Designing a Minibinder for an Actinoplanes Flavin Reductase

How can a small protein grip a surface that mixes greasy side chains with hydroxyl groups, charges and exposed backbone? Covering nonpolar groups is favorable, but a polar group stripped of water needs a new partner. A helix-and-loop site on flavin reductase from Actinoplanes poses this problem to an 85-residue minibinder.

The target sequence, which may be one domain of the protein: MDGGHRPKRPEWDCAACGRDWPCDPAREELAADTGGGTTLAVLMWTYLEDFALDAGPGPFAGAFDRFIAWTRGGTRGQ

The starting binder: SDRDDIFDIMESLMEFFFDIISDDDSSPDVIDAFKDTLDVKEAFEKALESAESPSEIIDAFRSFIRKLKSILQEFWKNADLAADL

The two are predicted to dock like this:
Amino acid sequence: MDGGHRPKRPEWDCAACGRDWPCDPAREELAADTGGGTTLAVLMWTYLEDFALDAGPGPFAGAFDRFIAWTRGGTRGQ
Amino acid sequence: SDRDDIFDIMESLMEFFFDIISDDDSSPDVIDAFKDTLDVKEAFEKALESAESPSEIIDAFRSFIRKLKSILQEFWKNADLAADL
């Protein structure tokens, strides 16, 4: 029913809501599934590697904030 | 600009890594992780300086990410993190 909040490659828009993946629902699910912390961060580093493969030479601006920073609570003011 | 963006991500990943391991106050494992991380950073910077094509830039960046992830995994191999990988 909800279609799942998964990355649509190679664009990395969310397949369910169309926002940049990981969208807010995806972030919540990923944190819940991993328990957060370092486990979540390493999972997201794996996704960042895949994103770098798909994005080619860019755009990489903001990729740290998009994929990594929020795993330790960097997403709050946005 | 692509190099600048990738370099900015490298700097941010280094800061993020240091924040994670700084909680463990100067243990020998932290010191070894810092040393390995600095070696990986230096190798990545040299690879970026030598890269002539978008493909070479992306390969260097992916190698950098992979090597940092390996260092973090080794650092945390006795924690729940290692069990998920």

All structures and outcomes here are model predictions, untested at the bench. Each round makes substitutions in the working design and is judged against it. The starting binder serves first, although it has no reliably modelled position on the target.

Round 1. Problem: What happens when binder arginine 66 goes to histidine and tryptophan 76 to aspartate? Solution: The pair outperforms the start in silico and becomes the working design. The binder now docks, with His66 hydrogen-bonding to target Glu49 and its loop residue Asp76 resting against target Thr38. Either substitution could be responsible.

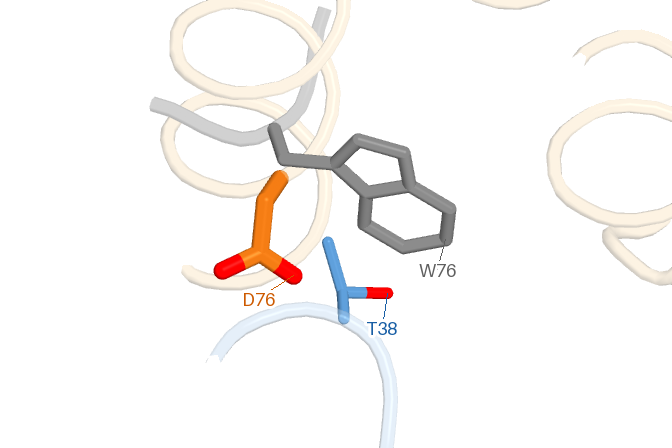
Tryptophan 76 to aspartate near target Thr38, with the old side chain gray, the new one orange and target residues blue. The close-ups each come from a single predicted structure, whose polar contacts are dashed; the text counts only contacts that most of the models share.

Round 2. Problem: How do leucine 13 to phenylalanine and leucine 72 to phenylalanine fare? Solution: They are predicted to be neutral and are not kept. In the binder's first helix, Phe13 meets the same nonpolar patch as leucine: target Trp45, Leu48, Phe64 and Ile68. In its third helix, Phe72 retains target Thr38 and trades Val42 for Trp45. Both positions seem to accommodate a ring.

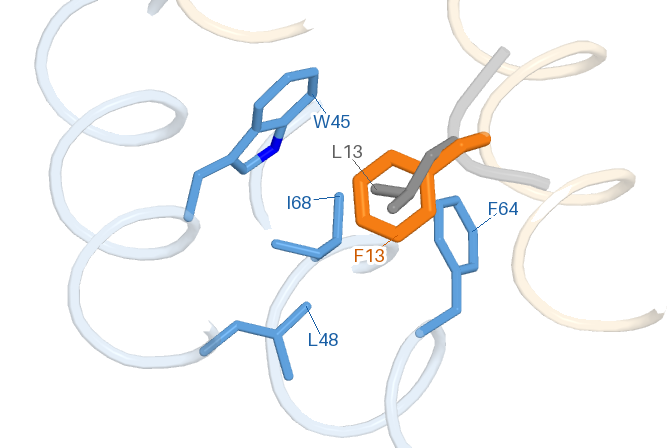
Leucine 13 to phenylalanine, with target Trp45, Leu48, Phe64 and Ile68.

Round 3. Problem: What about histidine 66 to methionine with lysine 69 to glutamate? Solution: The variant comes out behind in the prediction, without a dependable docking. Binder His66 and Lys69 both make polar bonds to target Glu49. Methionine cannot replace the histidine's hydrogen bonding, and glutamate puts like charges where a salt bridge stood, so both may contribute.

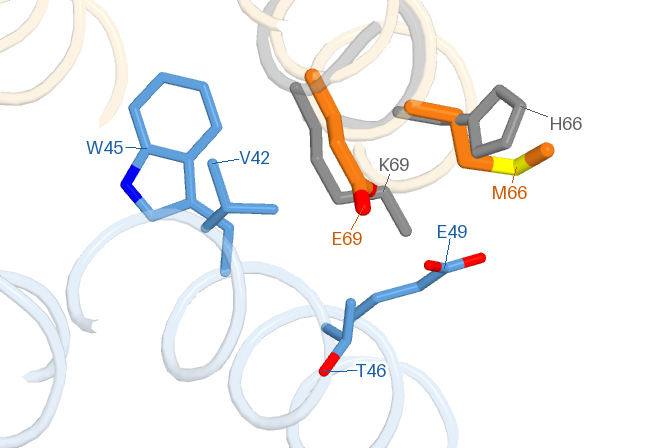
Lysine 69 to glutamate and histidine 66 to methionine, with target Val42, Trp45, Thr46 and Glu49.

Round 4. Problem: What follows from aspartate 2 to glutamate and isoleucine 20 to tyrosine? Solution: The prediction is essentially level, so the working design stands. Binder Glu2 sits more fully against target Pro57, and Tyr20 hydrogen-bonds to target Thr38, which isoleucine only grazes. These extra contacts bring no evident gain.

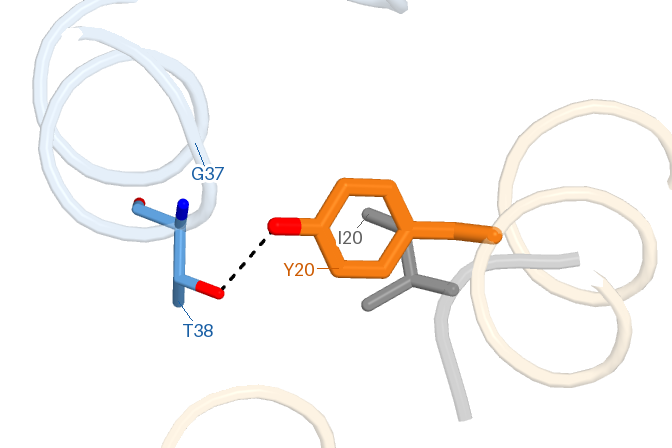
Isoleucine 20 to tyrosine, with target Gly37 and Thr38.

Round 5. Problem: How does the binder respond to phenylalanine 16 to tyrosine and leucine 72 to tyrosine? Solution: This pair is also predicted to be neutral and is set aside. Binder Tyr16 keeps target Phe64, Ile68 and Arg72, swaps Ala41 for Trp45, and hydrogen-bonds to Thr71. Binder Tyr72 adds a hydrogen bond to target Thr38. The new bonds may simply repay the cost of taking hydroxyls out of water.

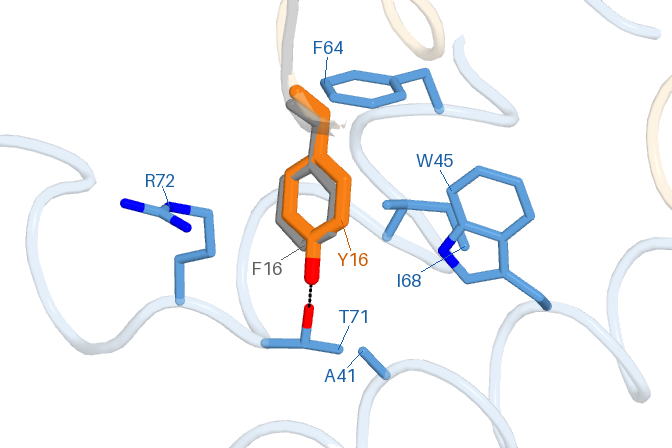
Phenylalanine 16 to tyrosine, with target Ala41, Trp45, Phe64, Ile68, Thr71 and Arg72.

Round 6. Problem: What do aspartate 5 to phenylalanine and phenylalanine 16 to glutamine do? Solution: They are predicted to be strongly deleterious, leaving the binder's placement uncertain. Polar glutamine is probably a poor replacement for the ring against target Phe64 and Ile68. The bulk added at binder position 5, beside target Phe60 and Ala61, may also interfere.

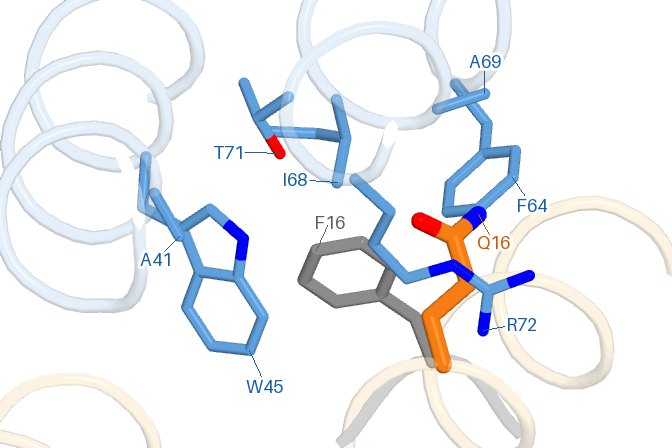
Phenylalanine 16 to glutamine, overlaid on the earlier design's pose, with target residues including Trp45, Phe64 and Ile68.

Round 7. Problem: What comes of isoleucine 20 to methionine and leucine 72 to lysine? Solution: The design badly underperforms in silico and no longer docks convincingly. Binder Ile20 has little target contact to lose, whereas Leu72 covers target Thr38 and Val42. A charge on that largely nonpolar spot is the likelier cause, though it is not isolated.

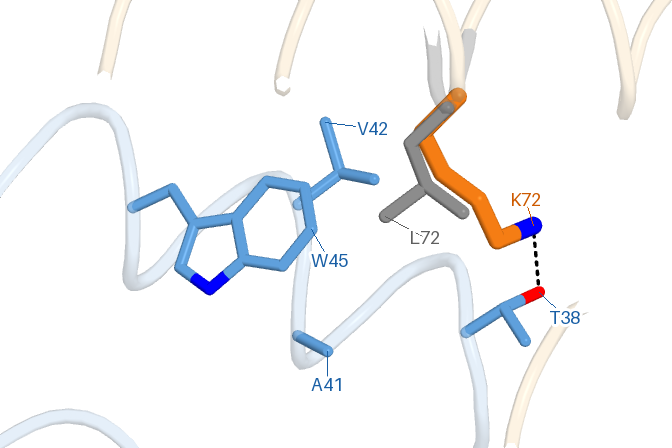
Leucine 72 to lysine, with target Thr38, Ala41, Val42 and Trp45.

Round 8. Problem: Where do aspartate 5 to glutamate and leucine 13 to tyrosine leave the design? Solution: It comes out about even in the prediction, and neither is kept. Binder Glu5 only brushes target Ala61, while Tyr13 retains target Trp45, Leu48 and Phe64 but loses Ile68. A new salt bridge from binder Asp23 to target Arg72 may offset the losses.

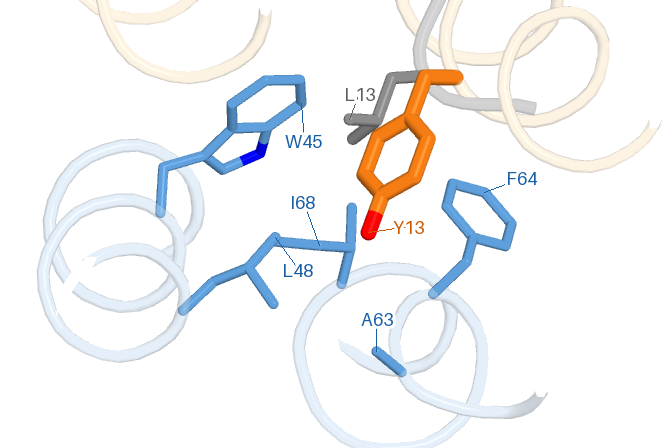
Leucine 13 to tyrosine, with target Trp45, Leu48, Ala63, Phe64 and Ile68.

Round 9. Problem: What is the effect of arginine 62 to leucine and leucine 68 to glycine? Solution: Together they are predicted to be beneficial and enter the working design. Binder Leu62 still lies against target Ala52 and Leu53 but lacks arginine's hydrogen bond to the Glu49 backbone. Binder Gly68 largely vacates target Trp45, which binder Leu72 now reaches, and binder Asp23 replaces Asp19 in pairing with target Arg72. Removing bulk may let the helices settle differently.

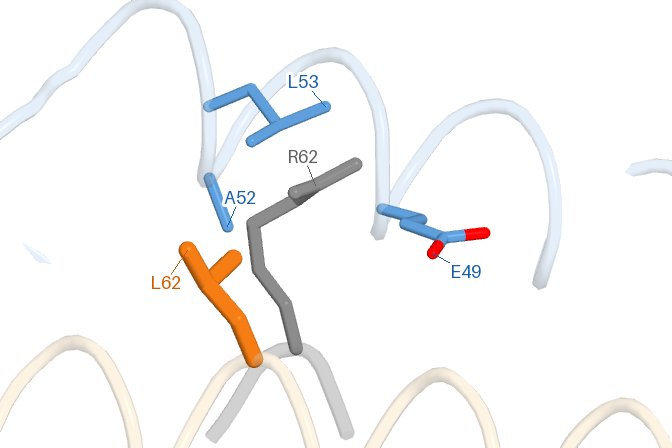
Arginine 62 to leucine, with target Glu49, Ala52 and Leu53.

Round 10. Problem: How do isoleucine 9 to glutamate and phenylalanine 17 to leucine perform? Solution: They come out far ahead in the prediction and are carried forward. Binder Glu9 keeps isoleucine's contact with target Phe60 and adds hydrogen bonds to the backbone of Gly62, Ala63 and Phe64. There a loop enters a helix, and exposed backbone NH groups suit a carboxylate. This capping plausibly explains the gain, although binder Leu17, still against target Trp45, may share the credit.

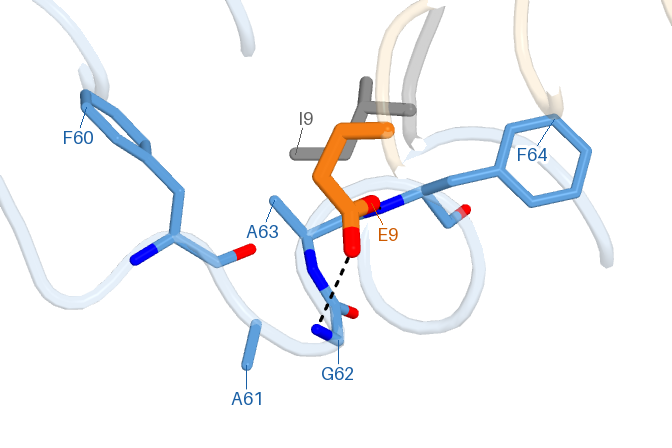
Isoleucine 9 to glutamate, with target Phe60, Ala61, Gly62, Ala63 and Phe64.

Round 11. Problem: What happens with aspartate 5 to tyrosine and leucine 72 to asparagine? Solution: The variant falls far behind in the prediction, with no trustworthy docking. Binder Leu72 now spans target Thr38, Ala41, Val42 and Trp45, a surface that short, polar asparagine probably covers poorly. As in round 6, a ring at binder position 5 is another suspect.

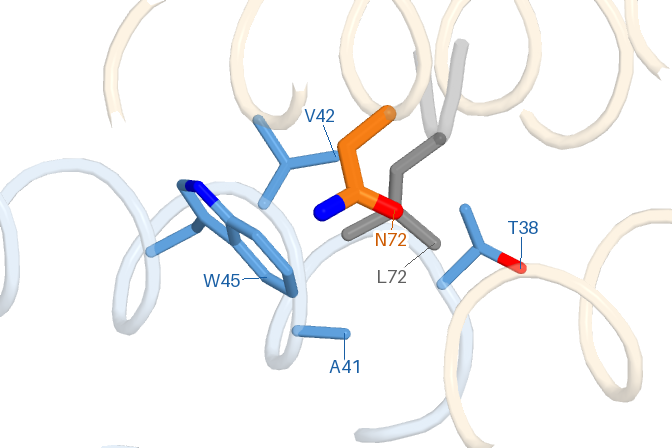
Leucine 72 to asparagine, with target Thr38, Ala41, Val42 and Trp45.

Round 12. Problem: What about leucine 13 to valine and lysine 69 to tryptophan? Solution: The predicted effect is strongly deleterious. Binder Val13 no longer reaches target Leu48 or Ile68. Binder Trp69 touches target Val42 and Trp45 but forfeits the salt bridge to Glu49. Lost nonpolar coverage and lost charge pairing could each account for the drop.

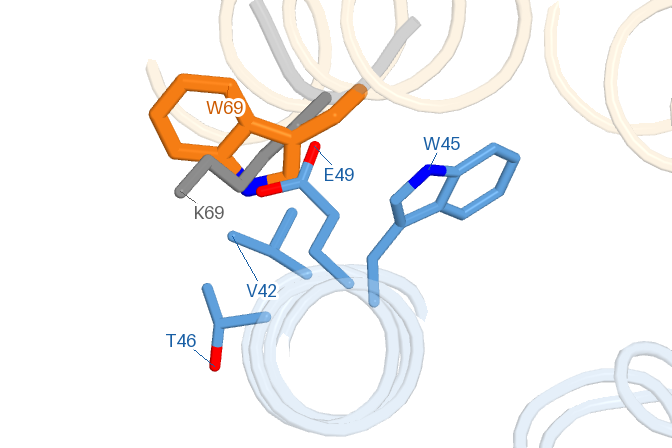
Lysine 69 to tryptophan, with target Val42, Trp45, Thr46 and Glu49.

Round 13. Problem: How do leucine 13 to histidine and asparagine 78 to glutamine compare with the working design? Solution: They underperform in silico. Binder Gln78 loses a marginal contact with target Thr39, and His13 loses target Ile68. Tyrosine also loses Ile68 in neutral round 8, so histidine's more polar ring may be the greater difficulty.

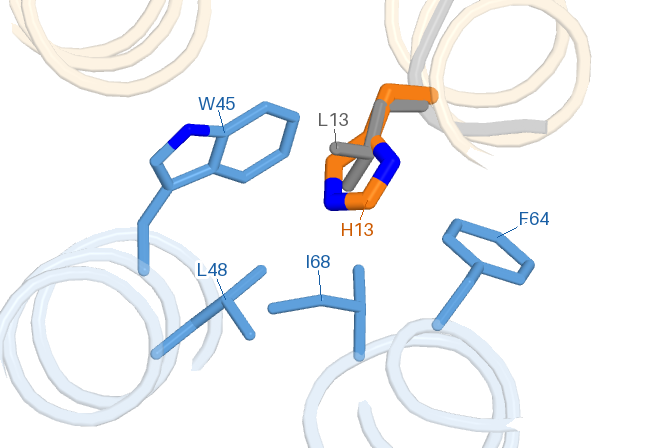
Leucine 13 to histidine, with target Trp45, Leu48, Phe64 and Ile68.

Round 14. Problem: What results from phenylalanine 16 to proline and asparagine 78 to phenylalanine? Solution: The pair comes out well behind in the prediction. Binder Pro16 retains only target Phe64, giving up Ala41, Trp45, Ile68 and Arg72, and proline may also distort the first helix. Binder Phe78 gains contact with target Thr34 and Thr39, apparently without compensating.

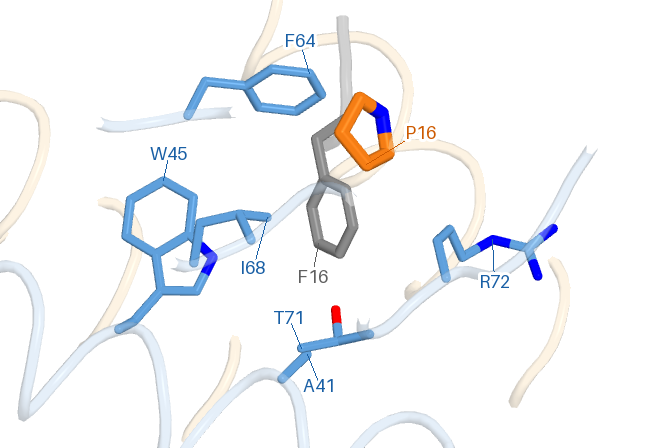
Phenylalanine 16 to proline, with target Ala41, Trp45, Phe64, Ile68, Thr71 and Arg72.

Round 15. Problem: What do leucine 17 to tyrosine and leucine 72 to methionine bring? Solution: They underperform by a wide margin in silico. Binder Tyr17 loses target Trp45, and Met72 loses target Thr38 while keeping its other neighbors. Both are small contact changes that do not fully explain so large a drop.

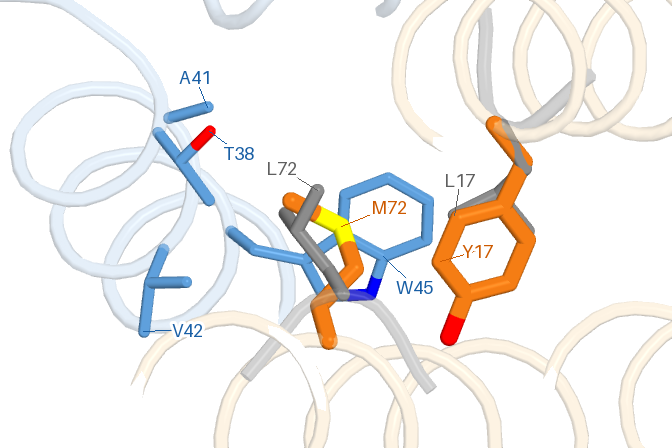
Leucine 72 to methionine and leucine 17 to tyrosine, with target Thr38, Ala41, Val42 and Trp45.

Round 16. Problem: How do aspartate 2 to methionine and leucine 62 to arginine fare? Solution: The variant outperforms the working design in silico and replaces it. Binder Met2 covers target Pro57 and Phe60, nonpolar loop residues suited to its side chain. The restored Arg62 keeps target Ala52 and Leu53 and adds a salt bridge and a backbone hydrogen bond with Glu49. Opposite substitutions at 62 each accompany a gain, so their partners or the changed surroundings may be decisive.

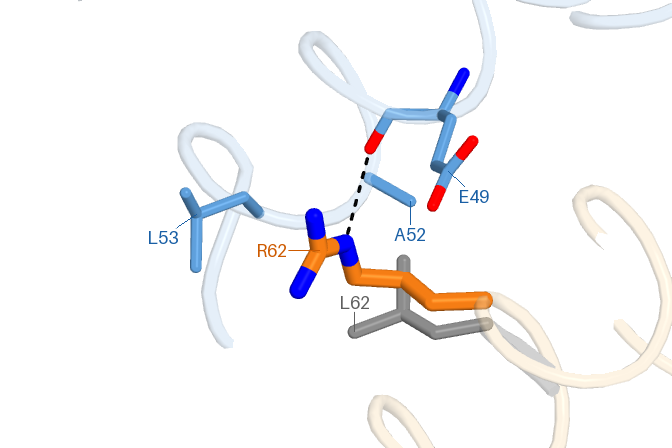
Leucine 62 to arginine, with target Glu49, Ala52 and Leu53.

Round 17. Problem: What follows from glutamine 73 to asparagine and aspartate 76 to tyrosine? Solution: They are predicted to be highly deleterious. The shorter binder Asn73 scarcely reaches target Val42, and Tyr76 stays against target Thr38 and Thr39 but loses the hydrogen bond to Thr39. Binder Arg62 also parts from target Glu49, suggesting a wider shift in the interface.

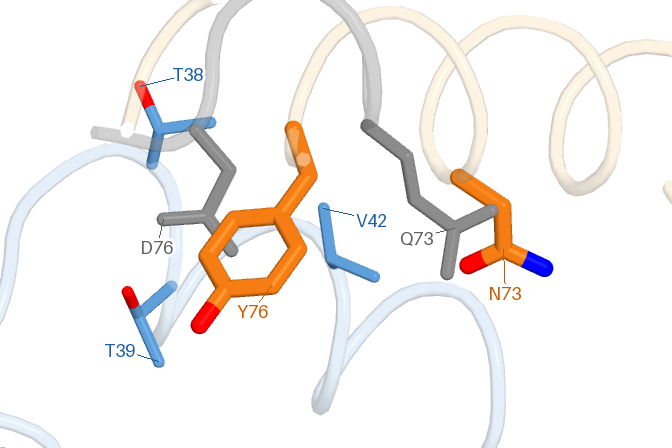
Aspartate 76 to tyrosine and glutamine 73 to asparagine, with target Thr38, Thr39 and Val42.

Round 18. Problem: What is the effect of glutamate 45 to leucine and isoleucine 58 to alanine? Solution: The pair comes out ahead in the prediction and is kept. Binder Ala58 touches target Pro57 and Phe60 instead of Gly56, and binder Arg62 moves its backbone hydrogen bonding from target Glu49 to Ala52 and Gly56. The smaller residue may allow a closer approach to the loop. Binder position 45, in the second helix, has no lasting target contact either way, so any effect is presumably indirect.

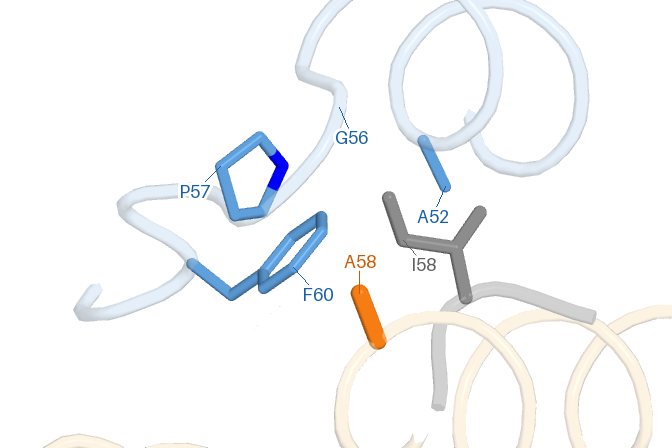
Isoleucine 58 to alanine, with target Ala52, Gly56, Pro57 and Phe60.

The round 18 design is the best overall, far ahead of the start in the prediction and with a confidently modelled interface. It carries new residues Met2, Glu9, Leu17, Leu45, Ala58, His66, Gly68 and Asp76.

Its sequence: SMRDDIFDEMESLMEFLFDIISDDDSSPDVIDAFKDTLDVKEAFLKALESAESPSEIADAFRSFIHKGKSILQEFDKNADLAADL

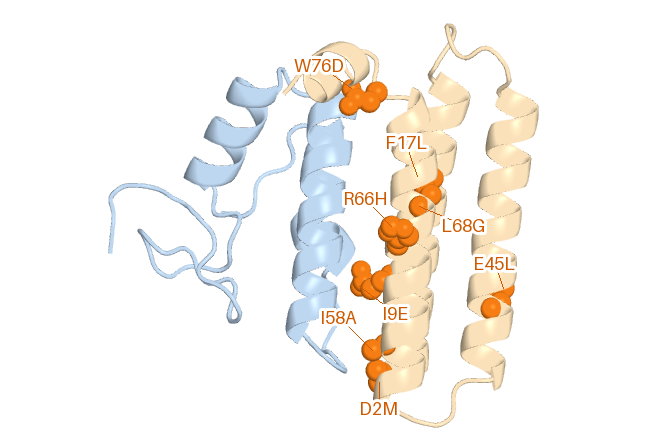
The final complex, with the target pale blue, the binder pale orange and side chains that differ from the start as orange spheres.

What does this target want from a binder? Since substitutions come in pairs, each preference is an inference. The predictions favor a nonpolar core: leucine or a six-membered aromatic ring at binder positions 13 and 72, phenylalanine or tyrosine at 16, and leucine at 17, together covering target Ala41, Val42, Trp45, Leu48, Phe64 and Ile68. Around it, they favor binder Glu9 against the backbone of target residues 62 to 64, His66 and Lys69 facing target Glu49, and Asp76 at target Thr39. Binder Met2 and a small residue at 58 suit the loop at target Pro57 and Phe60, while glycine at binder 68 accompanies a gain.

The predictions argue against shrinking the core or making it markedly polar, putting proline at binder position 16, and removing the positive charge at 69. Rings at binder positions 5 and 76, tyrosine at 17 and methionine at 72 also warrant caution.